The target is acylphosphatase: MIRRRVVVSGDVQGVFFRDTCRRTAEKHGVAGWVRNLPDGAVEAVFEGEPERVQQLVDWAGEGPPMATVNTVSVHEEEPEGTRGFEIRPSPGGF

The starting antibody Fv, with each chain numbered sequentially, is: VH: QVQLVQSGAEVKKPGASVKVSCKASGYTFIKFNIHWVRQAPGQGLEWMGRILPFTGTTKYAPRLQDRVTMTRDTSTSTVYMELSSLRSEDTAVYYCAREDEDHDSIAYWGQGTTVTVSS VL: DVVMTQSPLSLPVTLGQPASISCKSSQSLALIPNMHPLNWFQQRPGQSPRRLIYEASNRSSGVPDRFSGSGSGTDFTLKISRVEAEDVGVYYCMQMYQDPLTFGQGTRLEIK

Computed backbone of the complex, before any changes:
């Protein structure tokens, strides 16, 4: 079990990113969450089997067809035993 | 409660520019894309572009990208669409429209602004 | 660009009878299985468009249950089970799968 935090920059909000991310994570059995950030980026956490987490990280680098991904930053974290995948509110209550 | 109220009708000559406003109320203005869609007389709907008011990020239809500019003023909860180098075929009703909160869909429409381009 | 093709373009219907409108896309609209950002709008004479259906089959709030949407991939259908006088107008499908967003040509529904 591994946990990775991902921050995606580009034209990535308002393009189905979060909903497509959630459904892709559910399809691959990856737990975590995704949210919009105030600066226009998308932040996600993926927790699960190393190969499946990597599939989500790779997907996040492409995004859905309407998205334009400029950068993807990845940070390793300690697994928390997260179950399920959710869309979270933005920081600041969006 | 969500409301999009557009500026009034405009008559323009070819070669001029027009700037249509769309004032939003009843929701958190910066959160949702506003799209612009136009409809020439007796014709269908044509997507012109969108703006996300939070960042000011725009996307324009390729056919119009050299002539259209979308901006916003967060202090007045208003978006603007400016179309330059007007031609007679730009005669249309121009609509602003807001995306749905939970679905990538267009849920709310303004009343439309008629722009007539004639010599 | 994704091309959206509606048929028929003109649809005369007798009051109380069913109506069916087809919308076909030039490529699949599936973002993932079971998720198609295909919308249906109604535009009554002299009015702004009004959303009827989102994600191919979900009825918008306030839309009568005689309206239903179905379809997947490239083929989508709007059905009206019993046409009423207030249903007169033009119906448009729209894809929100990729930029630029595109509409079908419209289907004019009239009472004959």
């Amino acid at each position: 079990m591994i946990r990775r935090r991902v921050v995606v920059s580009g034209d990535v909000q308002g393009v189905f990113f979060r909903d497509t991310c959630r459904r892709t994570a559910e399809k691959h059995g990856v737990a975590g969450w995704v949210r919009n950030l105030p600066d226009g980026a998308v932040e996600a956490v993926f927790e699960g089997e190393p190969e499946r987490v990597q599939q989500l990280v790779d997907w996040a680098g492409e995004g859905p067809p309407m998205a334009t991904v400029n950068t993807v930053s990845v940070h390793e974290e300690e697994p928390e035993g997260t179950r399920g995948f959710e869309i979270r509110p933005s920081p600041g209550g969006f | 409660q969500v409301q999009l109220v557009q500026s009034g009708a405009e008559v323009k000559k070819p070669g001029a520019s027009v700037k249509v406003s769309c004032k939003a109320s009843g929701y958190t203005f910066i959160k949702f894309n506003i799209h612009w869609v136009r409809q020439a007389p007796g014709q269908g709907l044509e997507w012109m572009g969108r703006i996300l008011p939070f960042t000011g990020t725009t996307k324009y239809a390729p056919r119009l990208q050299d002539r259209v500019t979308m901006t916003r003023d967060t202090s007045t909860s208003t978006v603007y669409m400016e179309l330059s180098s007007l031609r007679s075929e730009d005669t249309a009703v121009y609509y602003c429209a807001r995306e749905d909160e939970d679905h990538d869909s267009i849920a709310y429409w303004g009343q439309g602004t008629t722009v007539t381009v004639s010599s | 660009d994704v091309v959206m093709t509606q048929s028929p373009l003109s649809l005369p219907v007798t009051l109380g009878q069913p109506a069916s409108i087809s919308c076909k896309s030039s490529q699949s609209l599936a973002l993932i299985p079971n998720m198609h950002p295909l919308n249906w709008f109604q535009q009554r004479p002299g009015q702004s468009p009004r959303r009827l259906i989102y994600e191919a089959s979900n009825r918008s709030s306030g839309v009568p249950d005689r309206f239903s949407g179905s379809g997947s991939g490239t083929d989508f259908t709007l059905k009206i089970s019993r046409v009423e006088a207030e249903d007169v107008g033009v119906y448009y499908c729209m894809q929100m799968y990729q930029d630029p967003l595109t509409f079908g040509q419209g289907t004019r529904l009239e009472i004959k």

All structures and binding outcomes here are computed predictions, and none has been measured in an experiment.

## Design 1: CDR-H1 and CDR-L1

Q: Heavy-chain K31 rests on target F94, while light-chain M35 lies against target F16, D19 and R23. What happens with heavy-chain K31F and light-chain M35K together?

A: The pair is predicted to be strongly deleterious, so the starting design remains the template for further mutations. The antibody cannot be placed reliably on the target, leaving no new contacts to inspect. A lysine beside positively charged target R23 may be unfavorable, but either mutation could be responsible.

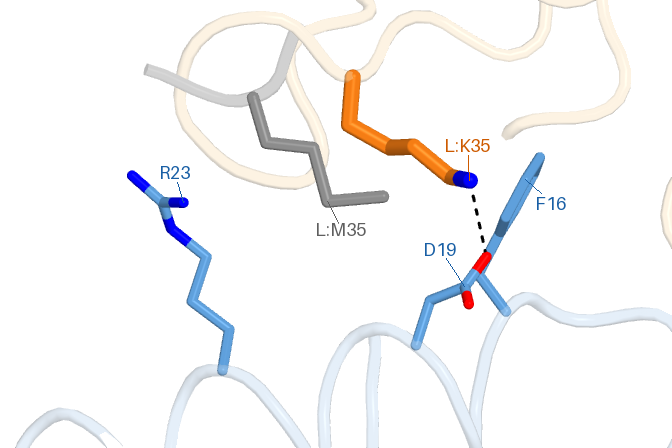
Light-chain M35K near target F16, D19 and R23, with the old side chain gray, the new one orange and target residues blue. Here and below, any dashes link polar atoms that lie close in one sampled model; the discussion ignores those that don't recur across predictions.

## Design 2: CDR-L1 and CDR-L3

Q: Light-chain P37 touches target F16, and light-chain Y97 leans on target P65. How do two amide side chains, from P37Q and Y97N, fare here?

A: Together they are predicted to be neutral, and the template stays. The glutamine still meets target F16, the asparagine only grazes target P65 and M66, and light-chain M35 gains contact with target T20. Small gains and losses may cancel.

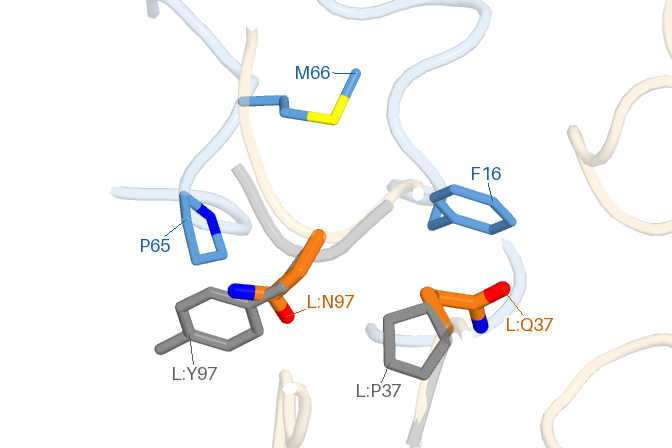
Light-chain Y97N and P37Q with target F16, P65 and M66.

## Design 3: CDR-L3

Q: Light-chain D99 sits against M66 in a target loop. What does an aromatic ring do there, through D99Y?

A: This mutation is predicted to be deleterious and is dropped. Tyrosine contacts target M66 just as aspartate does, so the contacts do not explain the loss.

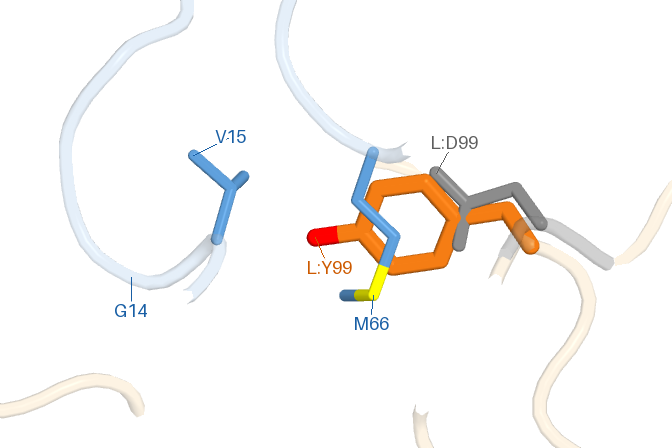
Light-chain D99Y with target G14, V15 and M66.

## Design 4: CDR-H1 and CDR-H3

Q: Heavy-chain I30 touches target F94, while heavy-chain D104 lies against target F16 and hydrogen-bonds to its backbone. What follows from I30W and the charge reversal D104K?

A: The combination is predicted to be neutral and is not kept. Tryptophan stays on target F94. Lysine still touches target F16 but exchanges the hydrogen bond for a salt bridge to target D19. That gain may be offset elsewhere: light-chain M35 and E55 lose their interactions with target R23, and light-chain D99 approaches the similarly charged target D11.

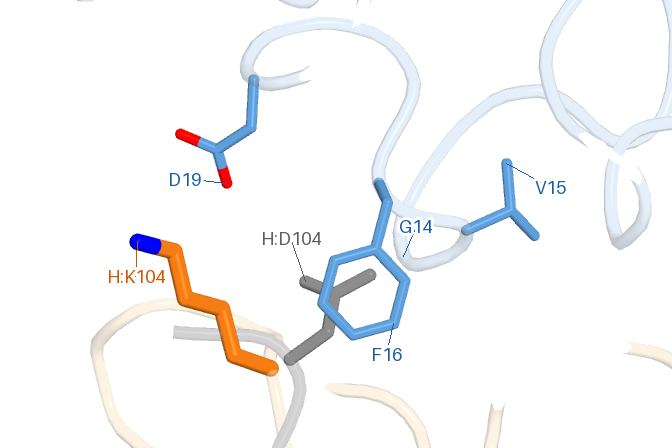
Heavy-chain D104K with target G14, V15, F16 and D19.

## Design 5: CDR-L1

Q: Light-chain M35 spans target loop residue F16 and target helix residues D19 and R23. What is the effect of M35F alone?

A: It is predicted to be strongly beneficial, and this design becomes the template. Phenylalanine meets the same target residues. Its flat, rigid ring probably fits against target F16 and the neighboring helix better than flexible methionine does.

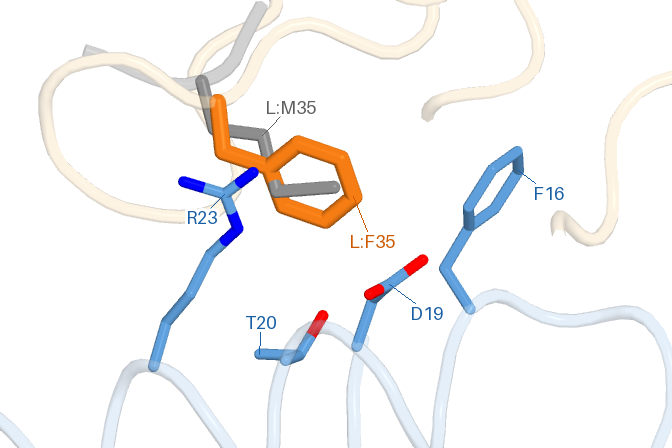
Light-chain M35F with target F16, D19, T20 and R23.

## Design 6: CDR-H2

Q: In this template, heavy-chain R50 forms a salt bridge with target D11, and heavy-chain L52 brushes target Q13 and G40. How does R50Y with L52M compare?

A: The pair is predicted to be deleterious, so neither carries forward. Tyrosine only skims target D11, V15 and M66, and methionine hardly reaches target D11. Heavy-chain K59 gains a hydrogen bond to the target M66 backbone, while heavy-chain K31 loses one to the target F94 backbone. The missing salt bridge is a plausible cause, though both mutations may contribute.

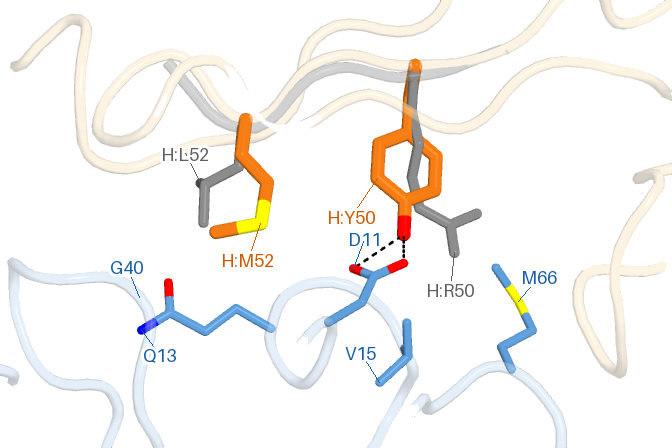
Heavy-chain R50Y and L52M with target D11, Q13, V15, G40 and M66.

## Design 7: CDR-H2

Q: What if heavy-chain R50, the charged partner of D11 on a target strand, is shortened by R50T with no other change?

A: The result is predicted to be strongly deleterious, and arginine stays. Threonine makes no lasting contact with the target. Heavy-chain N33 also loses its hydrogen bond to the target Q13 backbone, and heavy-chain E99 comes away from target G14. Reaching target D11 from this position appears to help seat the adjoining loop.

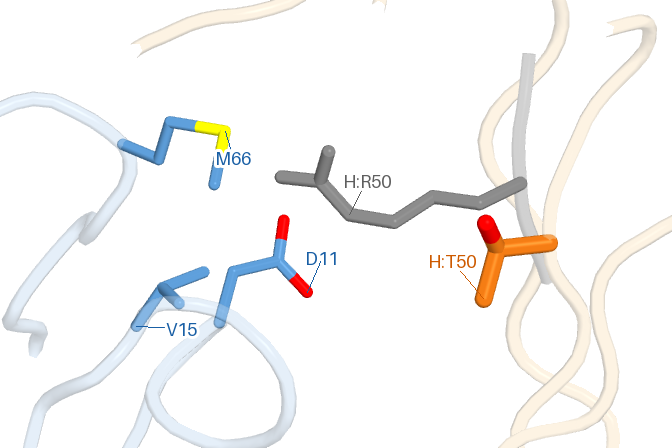
Heavy-chain R50T with target D11, V15 and M66.

## Design 8: CDR-L3

Q: Light-chain Y97 rests on target P65. What does Y97Q do?

A: The swap is predicted to be deleterious and is set aside. Glutamine has only glancing contact with target P65 and M66. Light-chain D99 gains contact with target M66, but heavy-chain R50 loses its salt bridge to target D11. That indirect loss may matter, since removing the same ring is tolerated in design 2, with a second mutation and an earlier template.

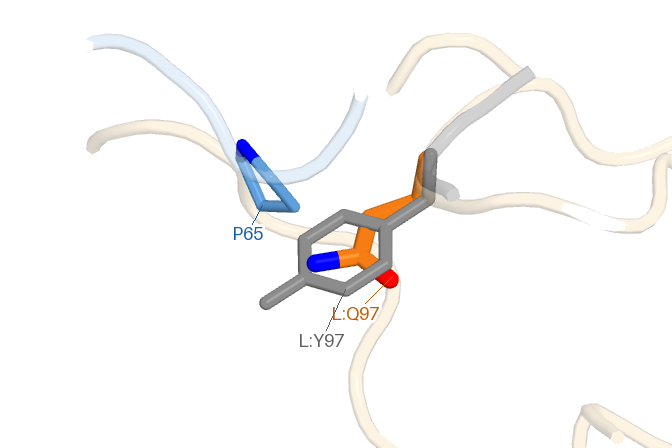
Light-chain Y97Q with target P65.

## Design 9: CDR-H2

Q: Heavy-chain F54 covers target loop residues P38 and D39, and heavy-chain T57 touches target D11. How do the aliphatic replacements F54L and T57I fare?

A: They are predicted to be strongly beneficial together, and both enter the template. Leucine contacts target P38 and F94, while isoleucine stays against target D11. Farther away, light-chain I32 reaches target K27 and light-chain M96 reaches target M66, although heavy-chain T28 leaves target F94. The antibody may settle into a better overall fit, with neither mutation's share isolated.

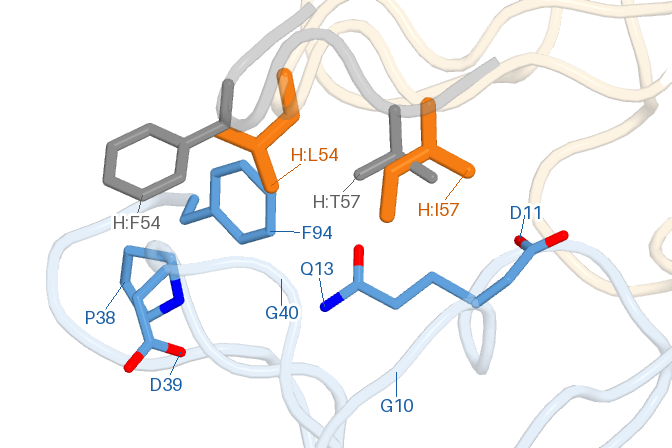
Heavy-chain F54L and T57I with target G10, D11, Q13, P38, D39, G40 and F94.

## Design 10: CDR-H2 and CDR-H3

Q: Heavy-chain L52 scarcely reaches target Q13, and heavy-chain E99 lies against target G14. What comes of L52F with E99I?

A: This design is predicted to be beneficial and becomes the template. Phenylalanine makes fuller contact with target Q13, isoleucine holds on to target G14, and heavy-chain L54 shifts from target P38 to D39. The ring may fill a gap, and isoleucine may avoid the cost of burying a charge. Either could account for the gain.

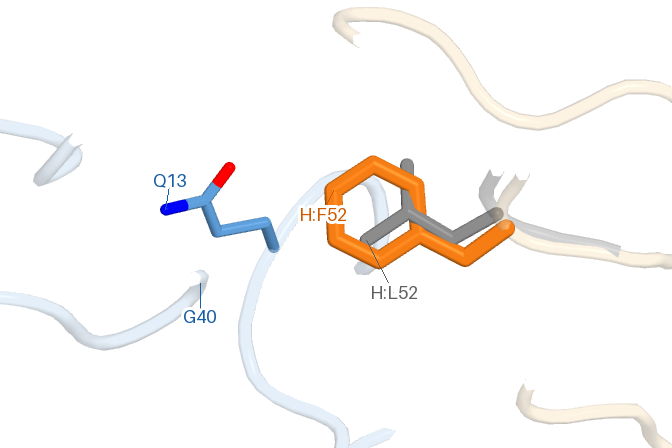
Heavy-chain L52F with target Q13 and G40.

## Design 11: CDR-H3

Q: Heavy-chain S105 lightly touches target F16. Does removing its side chain with S105G matter?

A: The change is predicted to be neutral, and serine stays. Glycine keeps the same faint contact, suggesting that the hydroxyl contributes little.

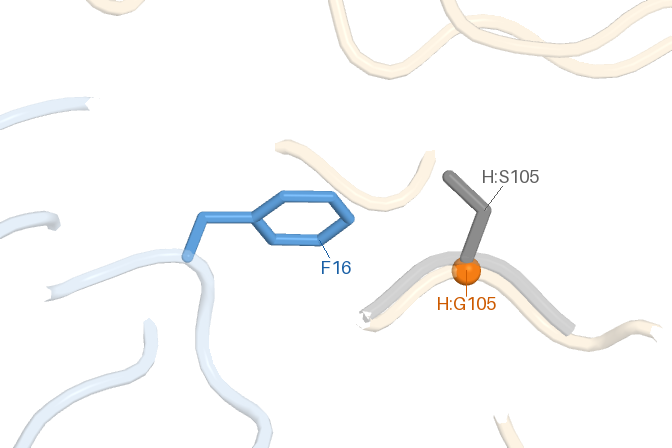
Heavy-chain S105G with target F16.

## Design 12: CDR-L3

Q: Light-chain Q98 grazes target P65 and M66, while light-chain L101 presses on target M66. What happens when Q98T and L101S shrink both?

A: The template is unchanged, as the pair is predicted to be neutral. Threonine remains at the fringe, and serine has no consistent target contact. Heavy-chain R50 now lies against target M66, perhaps making up for the leucine.

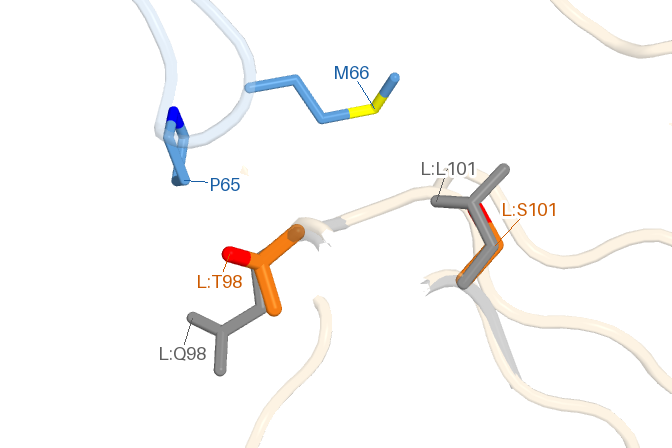
Light-chain Q98T and L101S with target P65 and M66.

## Design 13: CDR-H2 and CDR-L3

Q: Heavy-chain R50 has a salt bridge to target D11 and a hydrogen bond to the target M66 backbone. Light-chain D99 just brushes that methionine. How does heavy-chain R50Y fare with light-chain D99E?

A: The combination is predicted to be neutral and is not adopted. Tyrosine hydrogen-bonds to target D11 and glutamate rests on target M66, while heavy-chain N33 loses its bond to the target Q13 backbone. Unlike in designs 6 and 7, heavy-chain position 50 keeps a polar bond to target D11, which may explain the tolerance. However, the template and accompanying mutation also differ.

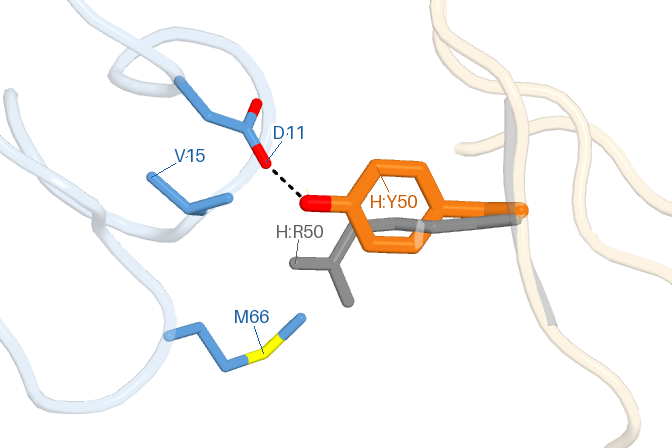
Heavy-chain R50Y with target D11, V15 and M66.

## Design 14: CDR-L2 and CDR-L3

Q: Light-chain E55 forms a salt bridge with target R23 but sits near negatively charged target D19. Light-chain Q98 skims target P65 and M66. What do E55D and Q98I change?

A: Their joint effect is predicted to be neutral, and the template stands. The shorter aspartate loses the salt bridge yet remains near target D19. Isoleucine settles onto target P65, a nonpolar contact that may compensate.

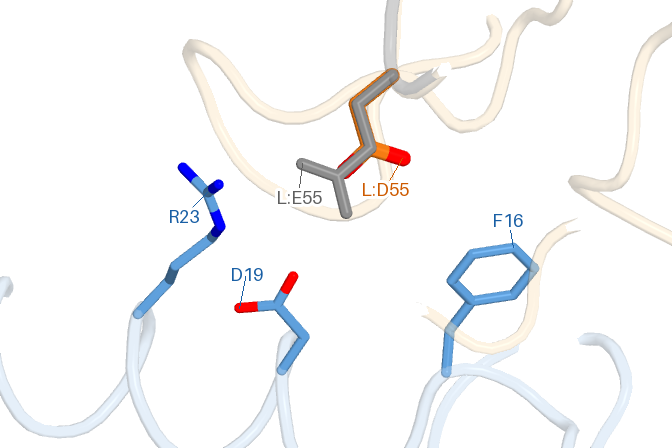
Light-chain E55D with target F16, D19 and R23.

## Design 15: CDR-L2 and CDR-L3

Q: Light-chain E55 faces target D19 and R23, and light-chain M96 contacts target F16 and M66. What if E55N removes one charge while M96E adds another?

A: The exchange is predicted to be neutral, and neither is kept. Asparagine only brushes target R23, giving up both an attraction and a repulsion, which may balance. Glutamate retains target F16 but loses target M66, while heavy-chain S105 gains firmer contact with target F16.

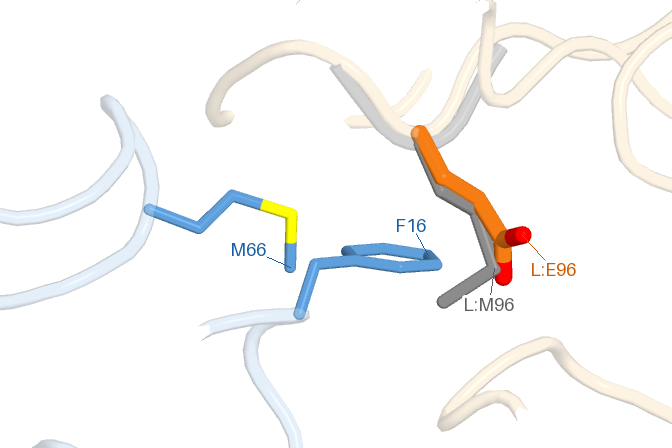
Light-chain M96E with target F16 and M66.

## Design 16: CDR-L3

Q: Light-chain M96 lies against target F16 and M66, and light-chain D99 has slight contact with the latter. How does M96E behave alongside D99E?

A: This pairing is also predicted to be neutral, leaving the template as it is. Light-chain E96 keeps only target F16, which heavy-chain S105 again meets more closely. Light-chain E99 picks up target M66. Together with design 15, this suggests that the contact between light-chain M96 and target M66 is dispensable.

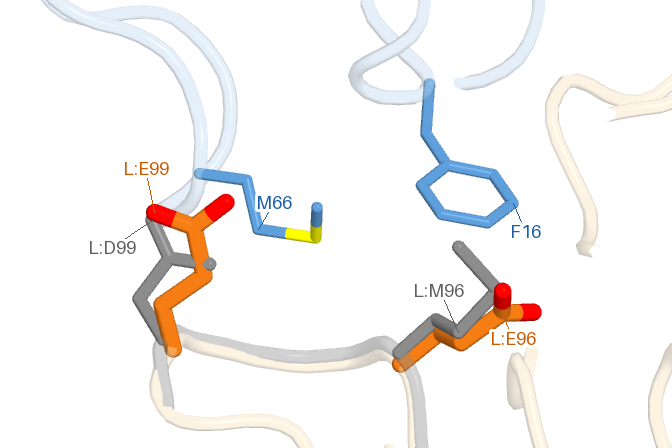
Light-chain M96E and D99E with target F16 and M66.

## Design 17: CDR-H2 and CDR-L3

Q: Heavy-chain L54 rests against target D39, and light-chain Q98 sits at the edge of target P65 and M66. What results from heavy-chain L54D with light-chain Q98Y?

A: The design is predicted to be strongly deleterious and is discarded. Aspartate hydrogen-bonds to the backbone of target G40, which heavy-chain F52 now also touches, and tyrosine meets target P65. But heavy-chain I30 loses target F94, heavy-chain I99 loses target G14, and light-chain I32 loses target K27. An acid near target D39 may push the antibody out of position, although the tyrosine could share the blame.

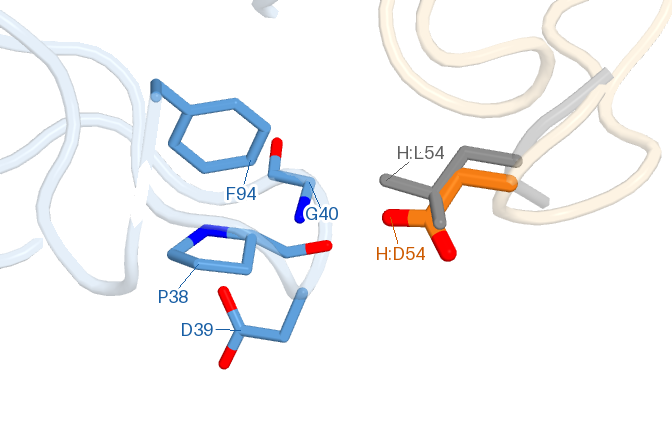
Heavy-chain L54D with target P38, D39, G40 and F94.

## Design 18: CDR-L1

Q: Light-chain N34 grazes target R23, and light-chain F35 covers target F16, D19, T20 and R23. What is the effect of N34G with F35Y?

A: It is predicted to be neutral, so the template holds. Glycine stays in faint contact with target R23. Tyrosine loses target F16 but keeps target D19, T20 and R23, suggesting that either aromatic ring suits the helix.

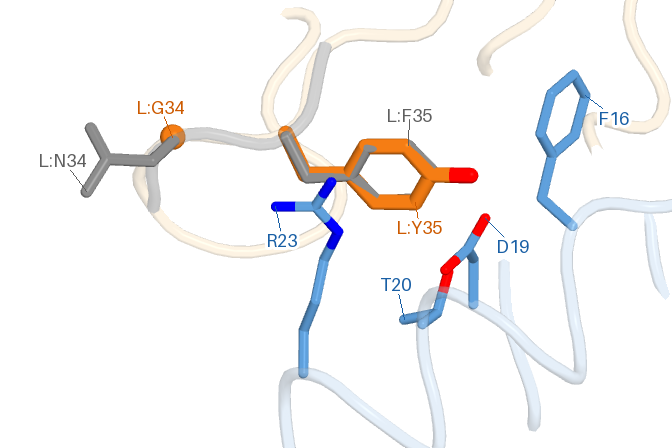
Light-chain F35Y and N34G with target F16, D19, T20 and R23.

## What this target wants from a binder

The best design overall is design 10: VH: QVQLVQSGAEVKKPGASVKVSCKASGYTFIKFNIHWVRQAPGQGLEWMGRIFPLTGITKYAPRLQDRVTMTRDTSTSTVYMELSSLRSEDTAVYYCARIDEDHDSIAYWGQGTTVTVSS VL: DVVMTQSPLSLPVTLGQPASISCKSSQSLALIPNFHPLNWFQQRPGQSPRRLIYEASNRSSGVPDRFSGSGSGTDFTLKISRVEAEDVGVYYCMQMYQDPLTFGQGTRLEIK

It carries light-chain M35F and heavy-chain L52F, F54L, T57I and E99I, and is predicted to bind far better than the start.

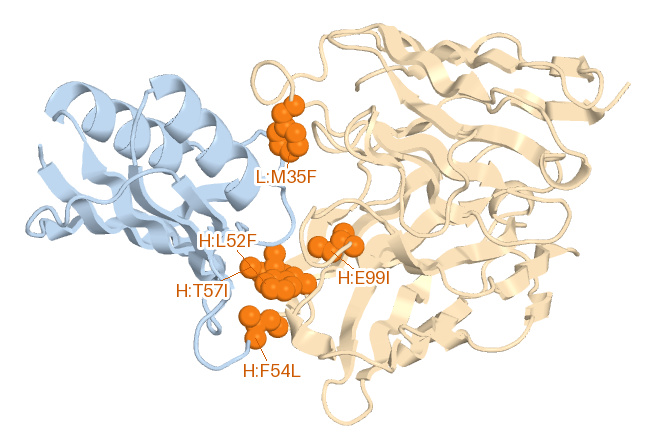
The whole final complex, with the target pale blue, the binder pale orange and side chains that differ from the start as orange spheres.

The predictions most clearly favor two features. One is an aromatic ring at light-chain position 35, against the target helix bearing D19, T20 and R23. The other is a side chain at heavy-chain position 50 that can reach and bond to target D11. Arginine serves there, joined by heavy-chain K59, while tyrosine is tolerated only in the design where it makes a hydrogen bond.

Around these anchors, the predictions favor hydrophobic heavy-chain residues, supported as pairs: L54 and I57 by target D39 and D11, and F52 and I99 by target Q13 and G14. In the final model, heavy-chain N33 and D104 hydrogen-bond to the target backbone from Q13 to F16, and the aspartate also pairs with target R18. Heavy-chain I30 and K31 cover target F94, while light-chain L31 and Y97 cover target P65.

The predictions disfavor threonine at heavy-chain position 50, glutamine at light-chain position 97 and tyrosine at light-chain position 99. They also caution against placing like charges together, as with lysine at light-chain position 35 or aspartate at heavy-chain position 54, though each appears only with a second mutation. There is more room to vary heavy-chain position 105 and light-chain positions 34, 55, 96 and 101, where the designs tried leave predicted binding about the same.